Designing a nanobody against a DUF6673 protein

A phenylalanine sits at the end of a helix in our target, its large, oily ring just ahead of a glycine and proline loop. The target is a DUF6673 domain-containing protein from Lachnospiraceae, possibly just one domain of it, and the binder is a nanobody.

Target sequence: MSRWKFGKFEAEVDFTDADFMDALEEAQKELADRSMEIPKVGKKSDIIRAQVGCFAQFFDHIFGPGTSEKMYEGRASLELAIQSAESFSRFGEQEGRRMDDSYSKYYVNRNRQQRRSSPKGQSHNR

Starting nanobody: EVQLVESGGGLVQAGGSLRLSCVASGITISKRLLAWYRQPPGNERDWVATIRSGLKQYADSVKGRFTVSRDNAKNTLYLQMNSLEPEDTATYYCWDWKDDIWGQGTLVTVSS

Computed backbone of the complex, before any changes:
Amino acid sequence: MSRWKFGKFEAEVDFTDADFMDALEEAQKELADRSMEIPKVGKKSDIIRAQVGCFAQFFDHIFGPGTSEKMYEGRASLELAIQSAESFSRFGEQEGRRMDDSYSKYYVNRNRQQRRSSPKGQSHNR
Amino acid sequence: EVQLVESGGGLVQAGGSLRLSCVASGITISKRLLAWYRQPPGNERDWVATIRSGLKQYADSVKGRFTVSRDNAKNTLYLQMNSLEPEDTATYYCWDWKDDIWGQGTLVTVSS
């Protein structure tokens, strides 16, 4: 498990846990669905609060109630909400690459798309 | 259809330990975010701990003393409470986030 932090929130997360990844996928779908329901016209501050609310609900779905309160500390800032989603996405990508690299170390048959072309062995990040 | 049933509460002296159980039916607990809450006499419910696959989290007031866990084969959530203090006196509830279902609660009384 690795630790993710944003604002006053922190948690240990295992991105190799299949049930966690299923929950994450469900939360991502819910976020997309809710984002489609945000009014396109109206008072700008109301639209921003609805947008921030979608991100808040996403994180509360994954980590439980109170998560977004610790992350955002009562601010309804779309920039802060987007930063939190980007932070979590980068964390997930880094953990995915780290675990793929660890798995590859113990997997002696590497005939997938891996080839020796250049460079000696770096292959997989990407 | 979803039911959560807590048990294991009782009277214990300060410094003692108890293990609470929450048996679930109608859901598979390995697929859920579940939590323990407690309601001290005359107060509102307070969050204690959260668990889902790949995640555990604790309130500051119980960190290091309480451990949340589960047994997927028995579909049961546990709360191991150590080093109990009189302020831990409360009715303890388990809660399923997805369906917003609460158990009936189990009373824990910690005497000095």

Every structure and every change in binding here comes from computation, with nothing measured. Residues are numbered sequentially along each chain, with no antibody numbering scheme. Mutations are always in the binder, and each variant is compared with the parent sequence, the best design so far, which changes only when a variant beats it.

Problem. The starting nanobody has no reliably modelled position on the target, so we cannot say what its residues touch. A quick check on Ser30Asp in CDR1 with Thr50Ile in CDR2: predicted gain, loss, or wash?

Solution. A predicted loss. The added acid and larger hydrophobic group leave the binder unplaced, with no contacts to explain why.

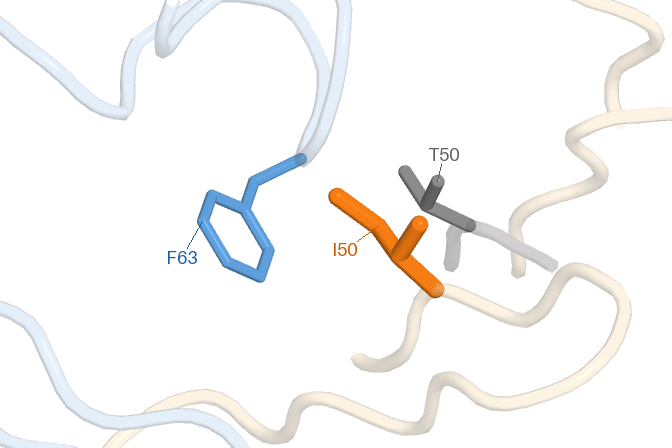
Thr50Ile near the target's Phe63, with the old side chain in gray, the new one in orange and target residues in blue. Throughout, dashed lines are the polar contacts of just the one model drawn; some don't hold up in repeat predictions, and the text doesn't count them.

Problem. Would Ser30Trp in CDR1 and Lys98Arg in CDR3, neither at a position with known contacts, strengthen the predicted grip?

Solution. No, the predicted grip weakens. One mutation adds a large ring and the other keeps a positive charge, but the docking stays uncertain.

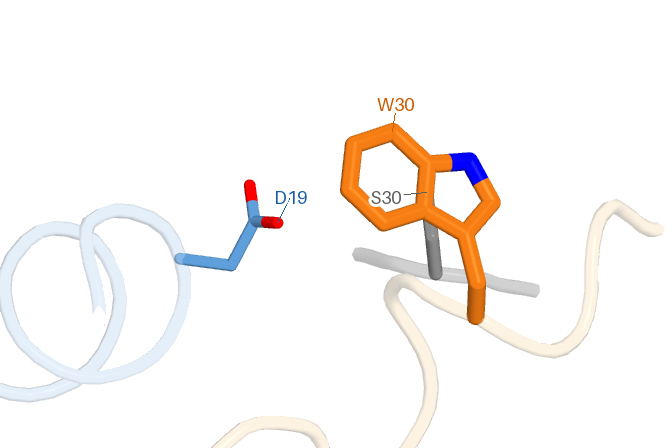
Ser30Trp near the target's Asp19.

Problem. Ser53 in CDR2 has no established partner. How do we rate Ser53Glu: predicted to help, hurt, or be neutral?

Solution. It hurts in the prediction. The site is rich in acids, so another negative charge may be unwelcome, though no trustworthy pose supports that guess.

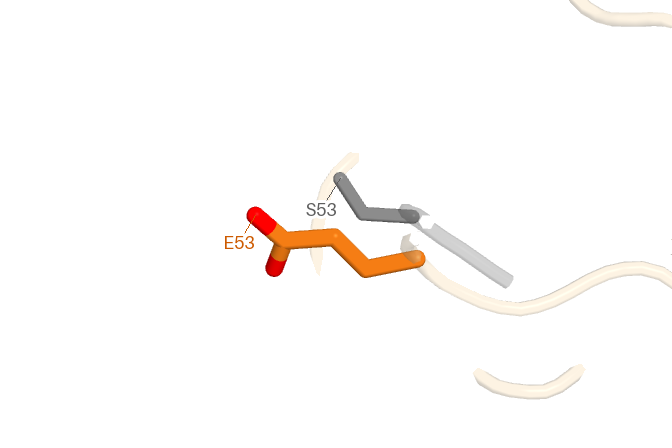
Ser53Glu, with the old binder laid onto the new pose and no target residue close enough to draw.

Problem. Take Ser53Ile with Trp97His in CDR3, again without known contacts. Gain, loss, or wash in the model?

Solution. A predicted wash, and the binder still fails to settle. Both mutations might matter little, or they might cancel.

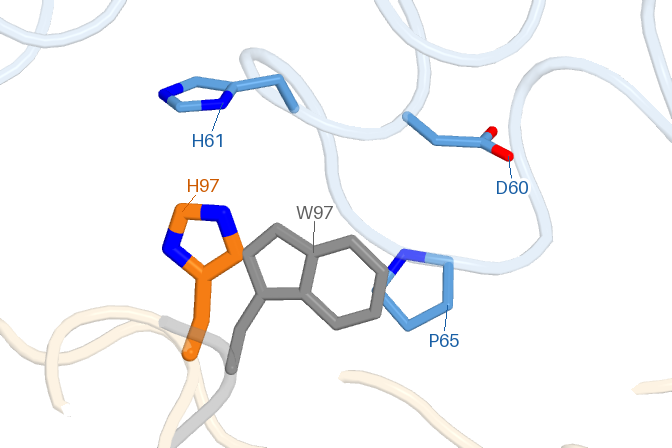
Trp97His near the target's Asp60, His61 and Pro65.

Problem. Leu33 in CDR1 and Arg52 in CDR2 have no assignable partners. Would Leu33Gln with Arg52Asn tighten the modelled hold?

Solution. No, the modelled hold loosens. Neutral amides replace a hydrophobic group and a positive charge, and with no dependable complex we cannot tell which matters.

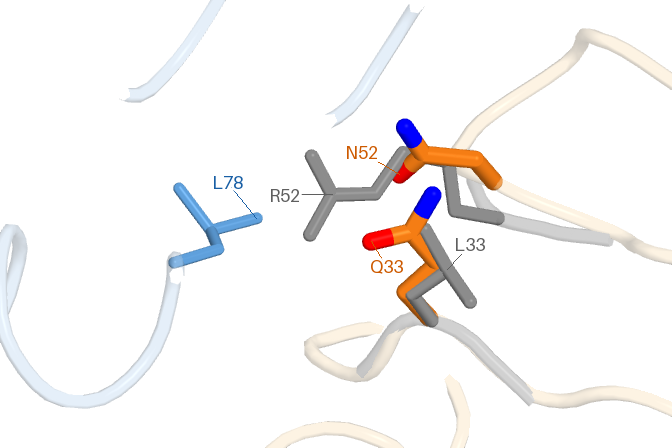
Leu33Gln and Arg52Asn near the target's Leu78, with the old binder laid onto the new pose.

Problem. Lys31Arg in CDR1 and Thr50Trp in CDR2 enlarge two residues whose contacts are unknown. Is the pair expected to help, hurt, or do neither?

Solution. It is expected to hurt. The extra bulk brings no definite docking, and the cause remains open.

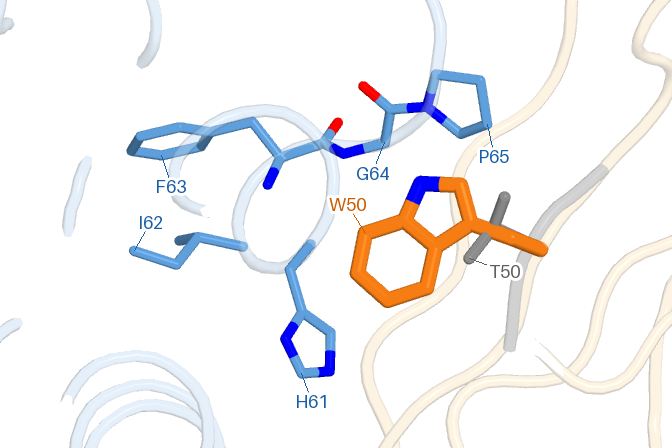
Thr50Trp near the target's His61 through Pro65, with the old binder laid onto the new pose.

Problem. Now check Ser30Thr with Leu33Pro, both in CDR1 and both without known partners. Predicted gain, loss, or wash?

Solution. A predicted loss, again with no firm placement. Proline restricts the backbone and might distort the loop, but its effect cannot be separated from the threonine's.

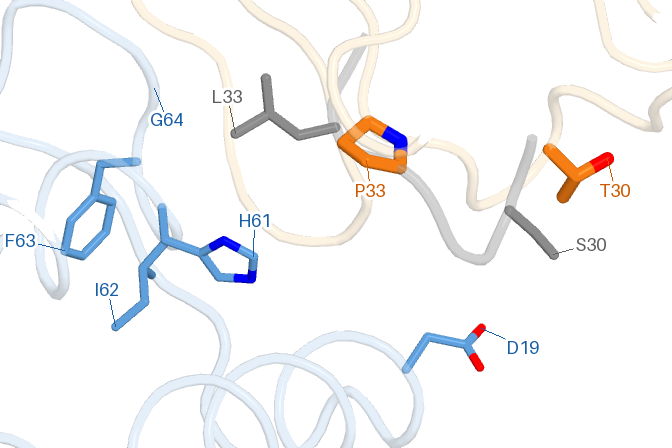
Leu33Pro and Ser30Thr near the target's Asp19 and His61 through Gly64.

Problem. Would Ser53Val alone, replacing a hydroxyl that has no established contact, strengthen predicted binding?

Solution. No, predicted binding weakens, and the pose remains unresolved. Both single substitutions here fare worse than serine, hinting that its small polar side chain is useful.

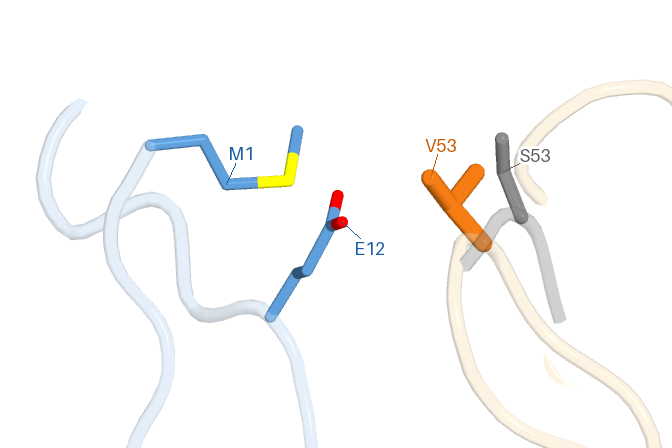
Ser53Val near the target's Met1 and Glu12, with the old binder laid onto the new pose.

Problem. Rate Ser30Arg in CDR1 with Trp97Phe in CDR3, where neither old residue has a known contact. Helpful, harmful, or neutral in the model?

Solution. It helps predicted binding greatly, and this variant becomes the parent sequence. The binder now docks convincingly. Arg30 lies against the target's Asp19 and forms a salt bridge with it, while Phe97 rests on the target's Pro65. Arginine suits an acidic partner, and an aromatic face suits a proline ring, but the two mutations arrive together and must share the credit.

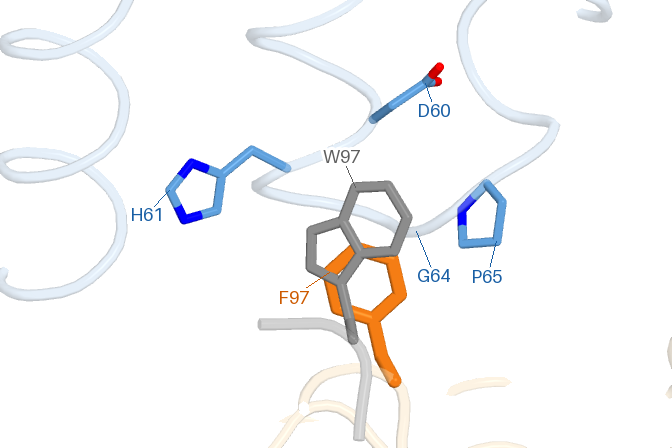
Trp97Phe near the target's Asp60, His61, Gly64 and Pro65.

Problem. Arg30 pairs with the target's Asp19, and Ser53 hydrogen bonds to the target's Asp17. What does the model make of Arg30Gln with Ser53Gly: gain, loss, or wash?

Solution. A large predicted loss, and the well-defined pose disappears. Glutamine has no charge and glycine no hydroxyl, so the variant probably gives up two holds on neighbouring aspartates at once.

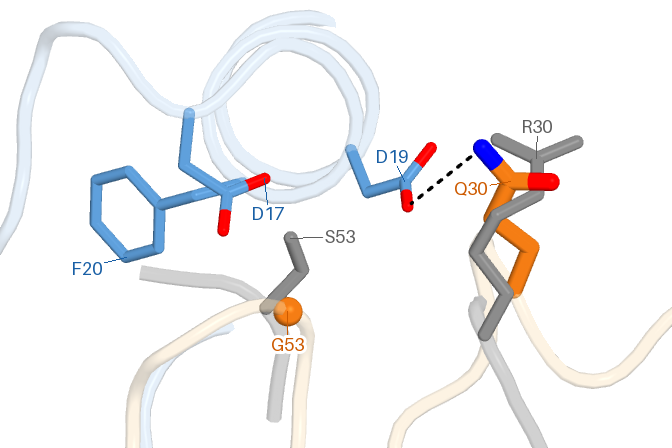
Ser53Gly and Arg30Gln near the target's Asp17, Asp19 and Phe20.

Problem. In CDR2, Leu55 leans on the target's Phe63, while Lys56 touches the target's Met1 and makes a backbone-to-backbone hydrogen bond with its Glu12. Would Leu55Phe with Lys56Arg strengthen the predicted grip?

Solution. Yes, the predicted grip strengthens, and both mutations carry forward. Phe55 reaches the target's Ala11 as well as Phe63, whereas Arg56 only grazes Met1 and Glu12. Elsewhere the binder's Arg52 and Phe97 gain contact with the target's Phe20 and His61, respectively. The binder's Gln57 leaves the target's Ala11 and moves its hydrogen bond from the backbone of Phe63 to that of Glu10, and the binder's framework Lys63 loses its salt bridge to that glutamate. Broader hydrophobic contact may outweigh these losses, though neither mutation is tested alone.

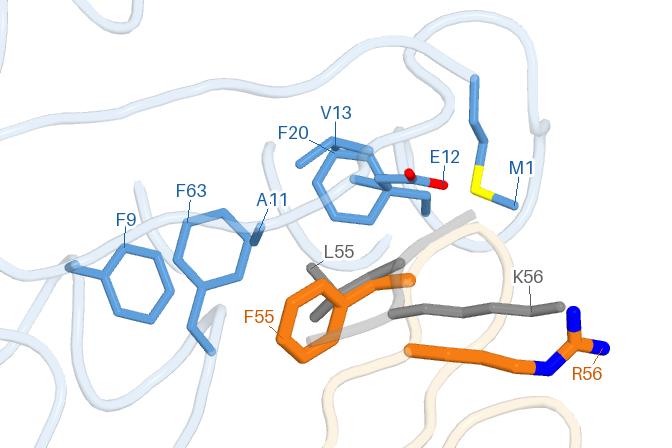
Leu55Phe and Lys56Arg near the target's Met1, Ala11, Glu12, Phe20 and Phe63.

Problem. Ile29 in CDR1 makes no lasting contact. Gln57 in CDR2 lies against the target's Phe9 and hydrogen bonds to its Glu10 backbone. Is Ile29Phe with Gln57Tyr predicted to help, hurt, or be neutral?

Solution. It hurts predicted binding badly. Phe29 finds no steady partner, but Tyr57 touches the target's Phe9, Ala11 and Phe63 and hydrogen bonds to Thr67 and the Phe63 backbone. The binder's Lys31 picks up the target's Asp19, and Phe55 trades the target's Ala11 for Ile62, while Arg52 loses the target's Phe20. The tyrosine may displace its neighbours, although Phe29 could also be responsible.

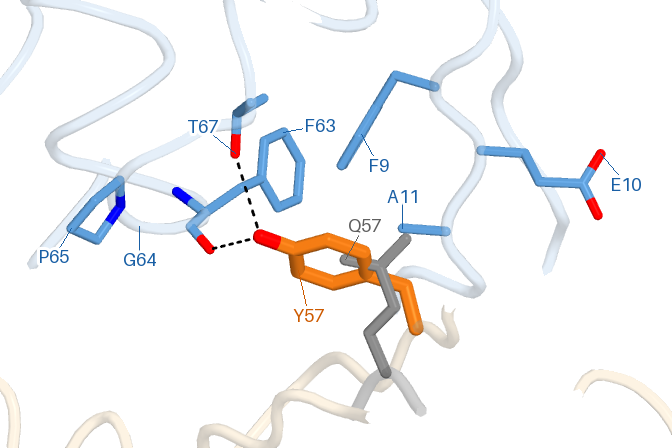
Gln57Tyr near the target's Phe9, Glu10, Ala11, Phe63 and Thr67.

Problem. Phe55 sits against the target's Ala11 and Phe63. A quick check on Phe55Met: computed gain, loss, or wash?

Solution. A large computed gain, giving us a new parent sequence. Met55 keeps both contacts and adds the target's Phe20. The binder's Arg56 recovers the backbone bond with the target's Glu12, and Gln57 returns to the target's Ala11 and Phe63 backbone, releasing Glu10. Phe97 lets go of the target's His61. A slender, flexible methionine probably fits this hydrophobic patch better than a rigid ring, reaching further than leucine while letting its neighbours settle.

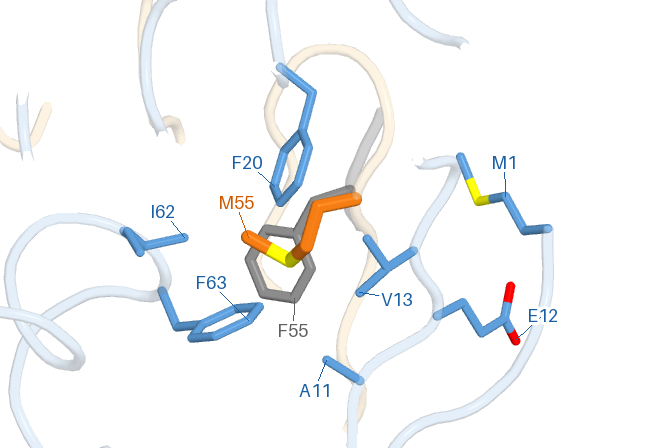
Phe55Met near the target's Ala11, Val13, Phe20, Ile62 and Phe63.

Problem. Gln57 now touches the target's Phe9 and Ala11 and hydrogen bonds to its Phe63 backbone. Would Gln57Tyr by itself improve the modelled hold?

Solution. No, the modelled hold is far weaker. Tyr57 retains those contacts, adds packing on the target's Phe63 and bonds to its Thr67, yet Met55 loses the target's Ala11. Tyrosine alone is enough to do the damage, perhaps by crowding the methionine. More contacts at one position need not make a better interface.

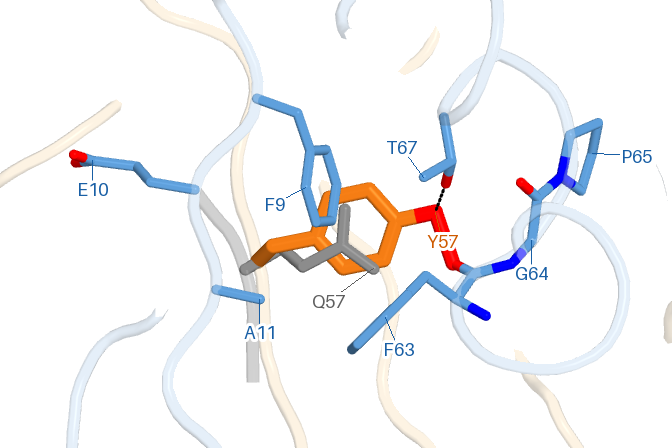
Gln57Tyr near the target's Phe9, Ala11, Phe63, Gly64 and Thr67.

Problem. Ile29 has no steady partner, while Met55 meets the target's Ala11, Phe20 and Phe63. Rate Ile29Phe with Met55Phe: expected to help, hurt, or be neutral?

Solution. It is expected to hurt a great deal. Phe29 stays unengaged, and Phe55 misses the target's Phe20. Arg56 loses its backbone bond to the target's Glu12, and Gln57 swings from the target's Ala11 and Phe63 back to Glu10. New contacts from Lys31 to the target's Asp22 and from Arg52 to its Ala23 do not make up for this. Undoing the methionine's earlier gain could account for the result, whatever Phe29 contributes.

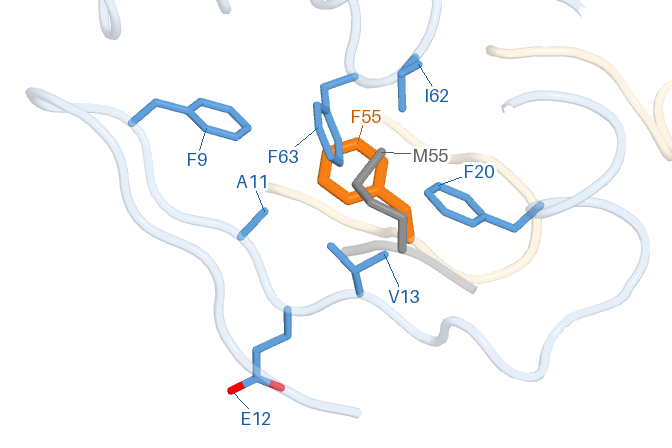
Met55Phe near the target's Phe9, Ala11, Phe20, Ile62 and Phe63.

Problem. Gly54 in CDR2 makes a backbone-to-backbone hydrogen bond with the target's Asp14, and Trp95 in CDR3 rests on the target's Pro65. Gly54Lys with Trp95Lys: predicted gain, loss, or wash?

Solution. A large predicted loss, with no credible docking left. A side chain at position 54 may disturb the close backbone approach, and lysine at 95 offers the proline no aromatic face. Either could be enough.

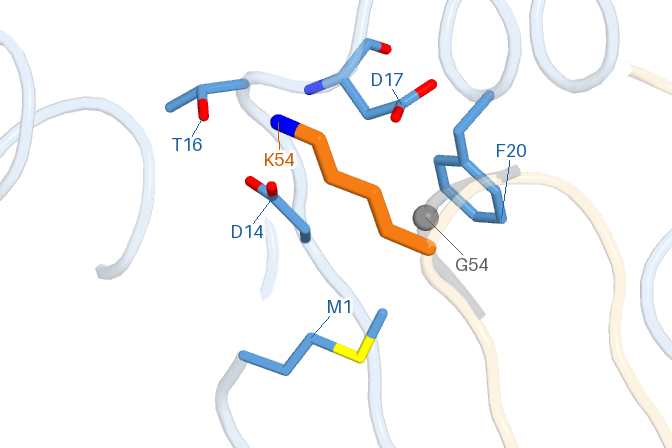
Gly54Lys near the target's Asp14, Thr16, Asp17 and Phe20, with the variant laid onto the earlier design's pose.

Problem. Leu33 in CDR1 nestles against the target's Phe63 and Gly64. Would Leu33Arg strengthen the predicted grip?

Solution. No, it greatly weakens the predicted grip, and the model can no longer place the binder. Although the target has many acids, this spot is nonpolar and probably cannot accommodate a long, charged side chain. The earlier losses with glutamine and proline here, each paired with another mutation, are consistent with a preference for leucine.

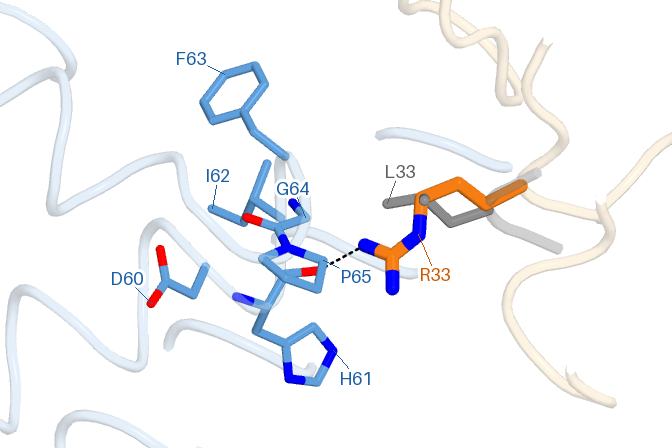
Leu33Arg near the target's Asp60 through Pro65.

Problem. Consider Ile29Phe with Gln57Tyr on the parent sequence carrying Met55. Ile29 lacks a stable contact, and Gln57 meets the target's Phe9, Ala11 and Phe63 backbone. Helpful, harmful, or neutral in the model?

Solution. Very harmful to predicted binding, and this time the pose itself becomes uncertain. Tyrosine is already costly alone. Phe29 may add strain in CDR1, but there are no reliable contacts to check.

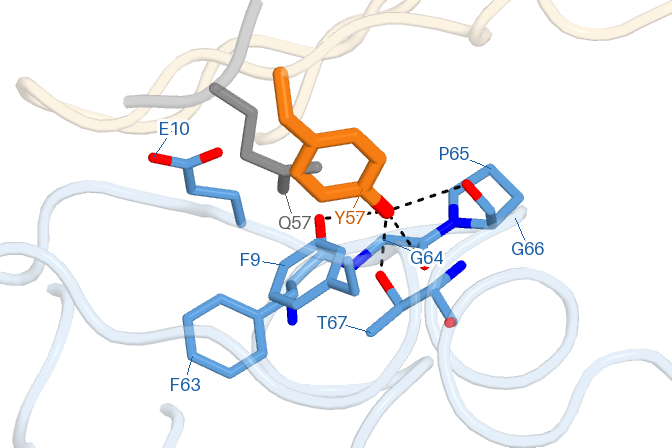
Gln57Tyr near the target's Phe9, Glu10 and Phe63 through Thr67.

Problem. Pair Gln57Tyr with Asp99Leu in CDR3. The glutamine has the same three target partners, Phe9, Ala11 and Phe63, and the aspartate has no steady one. Computed gain, loss, or wash?

Solution. A computed loss. Tyr57 packs against all three and keeps the bond to the Phe63 backbone, while Met55 again loses the target's Ala11. The drop is smaller than with tyrosine alone, but Leu99 makes no lasting contact, so the contacts do not explain the difference.

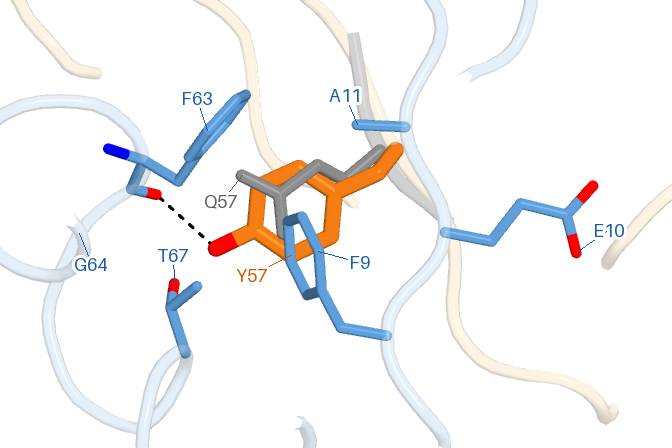
Gln57Tyr near the target's Phe9, Glu10, Ala11, Phe63 and Thr67.

The best design overall is therefore the Phe55Met variant. It differs from the start by Ser30Arg, Leu55Met, Lys56Arg and Trp97Phe, has a confidently modelled interface, and is predicted to bind far better.

Final nanobody: EVQLVESGGGLVQAGGSLRLSCVASGITIRKRLLAWYRQPPGNERDWVATIRSGMRQYADSVKGRFTVSRDNAKNTLYLQMNSLEPEDTATYYCWDFKDDIWGQGTLVTVSS

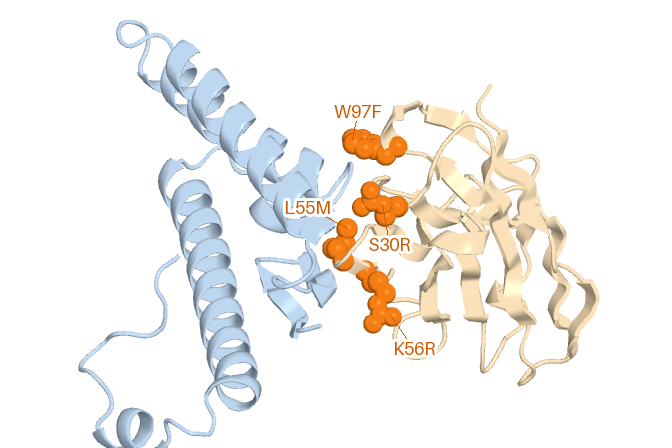
The whole final complex, with the target in pale blue, the binder in pale orange and the side chains that differ from the start as orange spheres.

What does this target want from a binder? The predictions favor a close fit around the target's Phe63, supplied largely by CDR2. Position 55 does best with a flexible methionine spanning the target's Ala11, Phe20 and Phe63. Beside it, the binder's Gln57 covers the target's Phe9 and Ala11 and bonds to the Phe63 backbone, while Leu33 meets the target's Phe63 and Gly64. The binder's Arg52 lies on the target's Phe20 and bonds to its Ile62 backbone, and aromatic rings at binder positions 95 and 97 cover the target's Pro65.

Around that core, the predictions favor polar groups matched to the target's acids. The binder's Arg30 pairs with Asp19, its Ser53 hydrogen bonds to Asp17, and its small Gly54 meets the backbone of Asp14. In the final model the binder's Arg56 touches the target's Met1 and holds Glu12 through both backbone and salt bridge, and the framework Lys63 pairs with the target's Glu10. Many of these residues are never varied alone, so their individual worth is inferred.

The predictions argue against tyrosine at binder position 57, phenylalanine in place of Met55, arginine at 33, and glutamate or valine at 53. Phenylalanine at 29 and lysine at 54 or 95 appear only in losing combinations, so they are suspect without being individually to blame.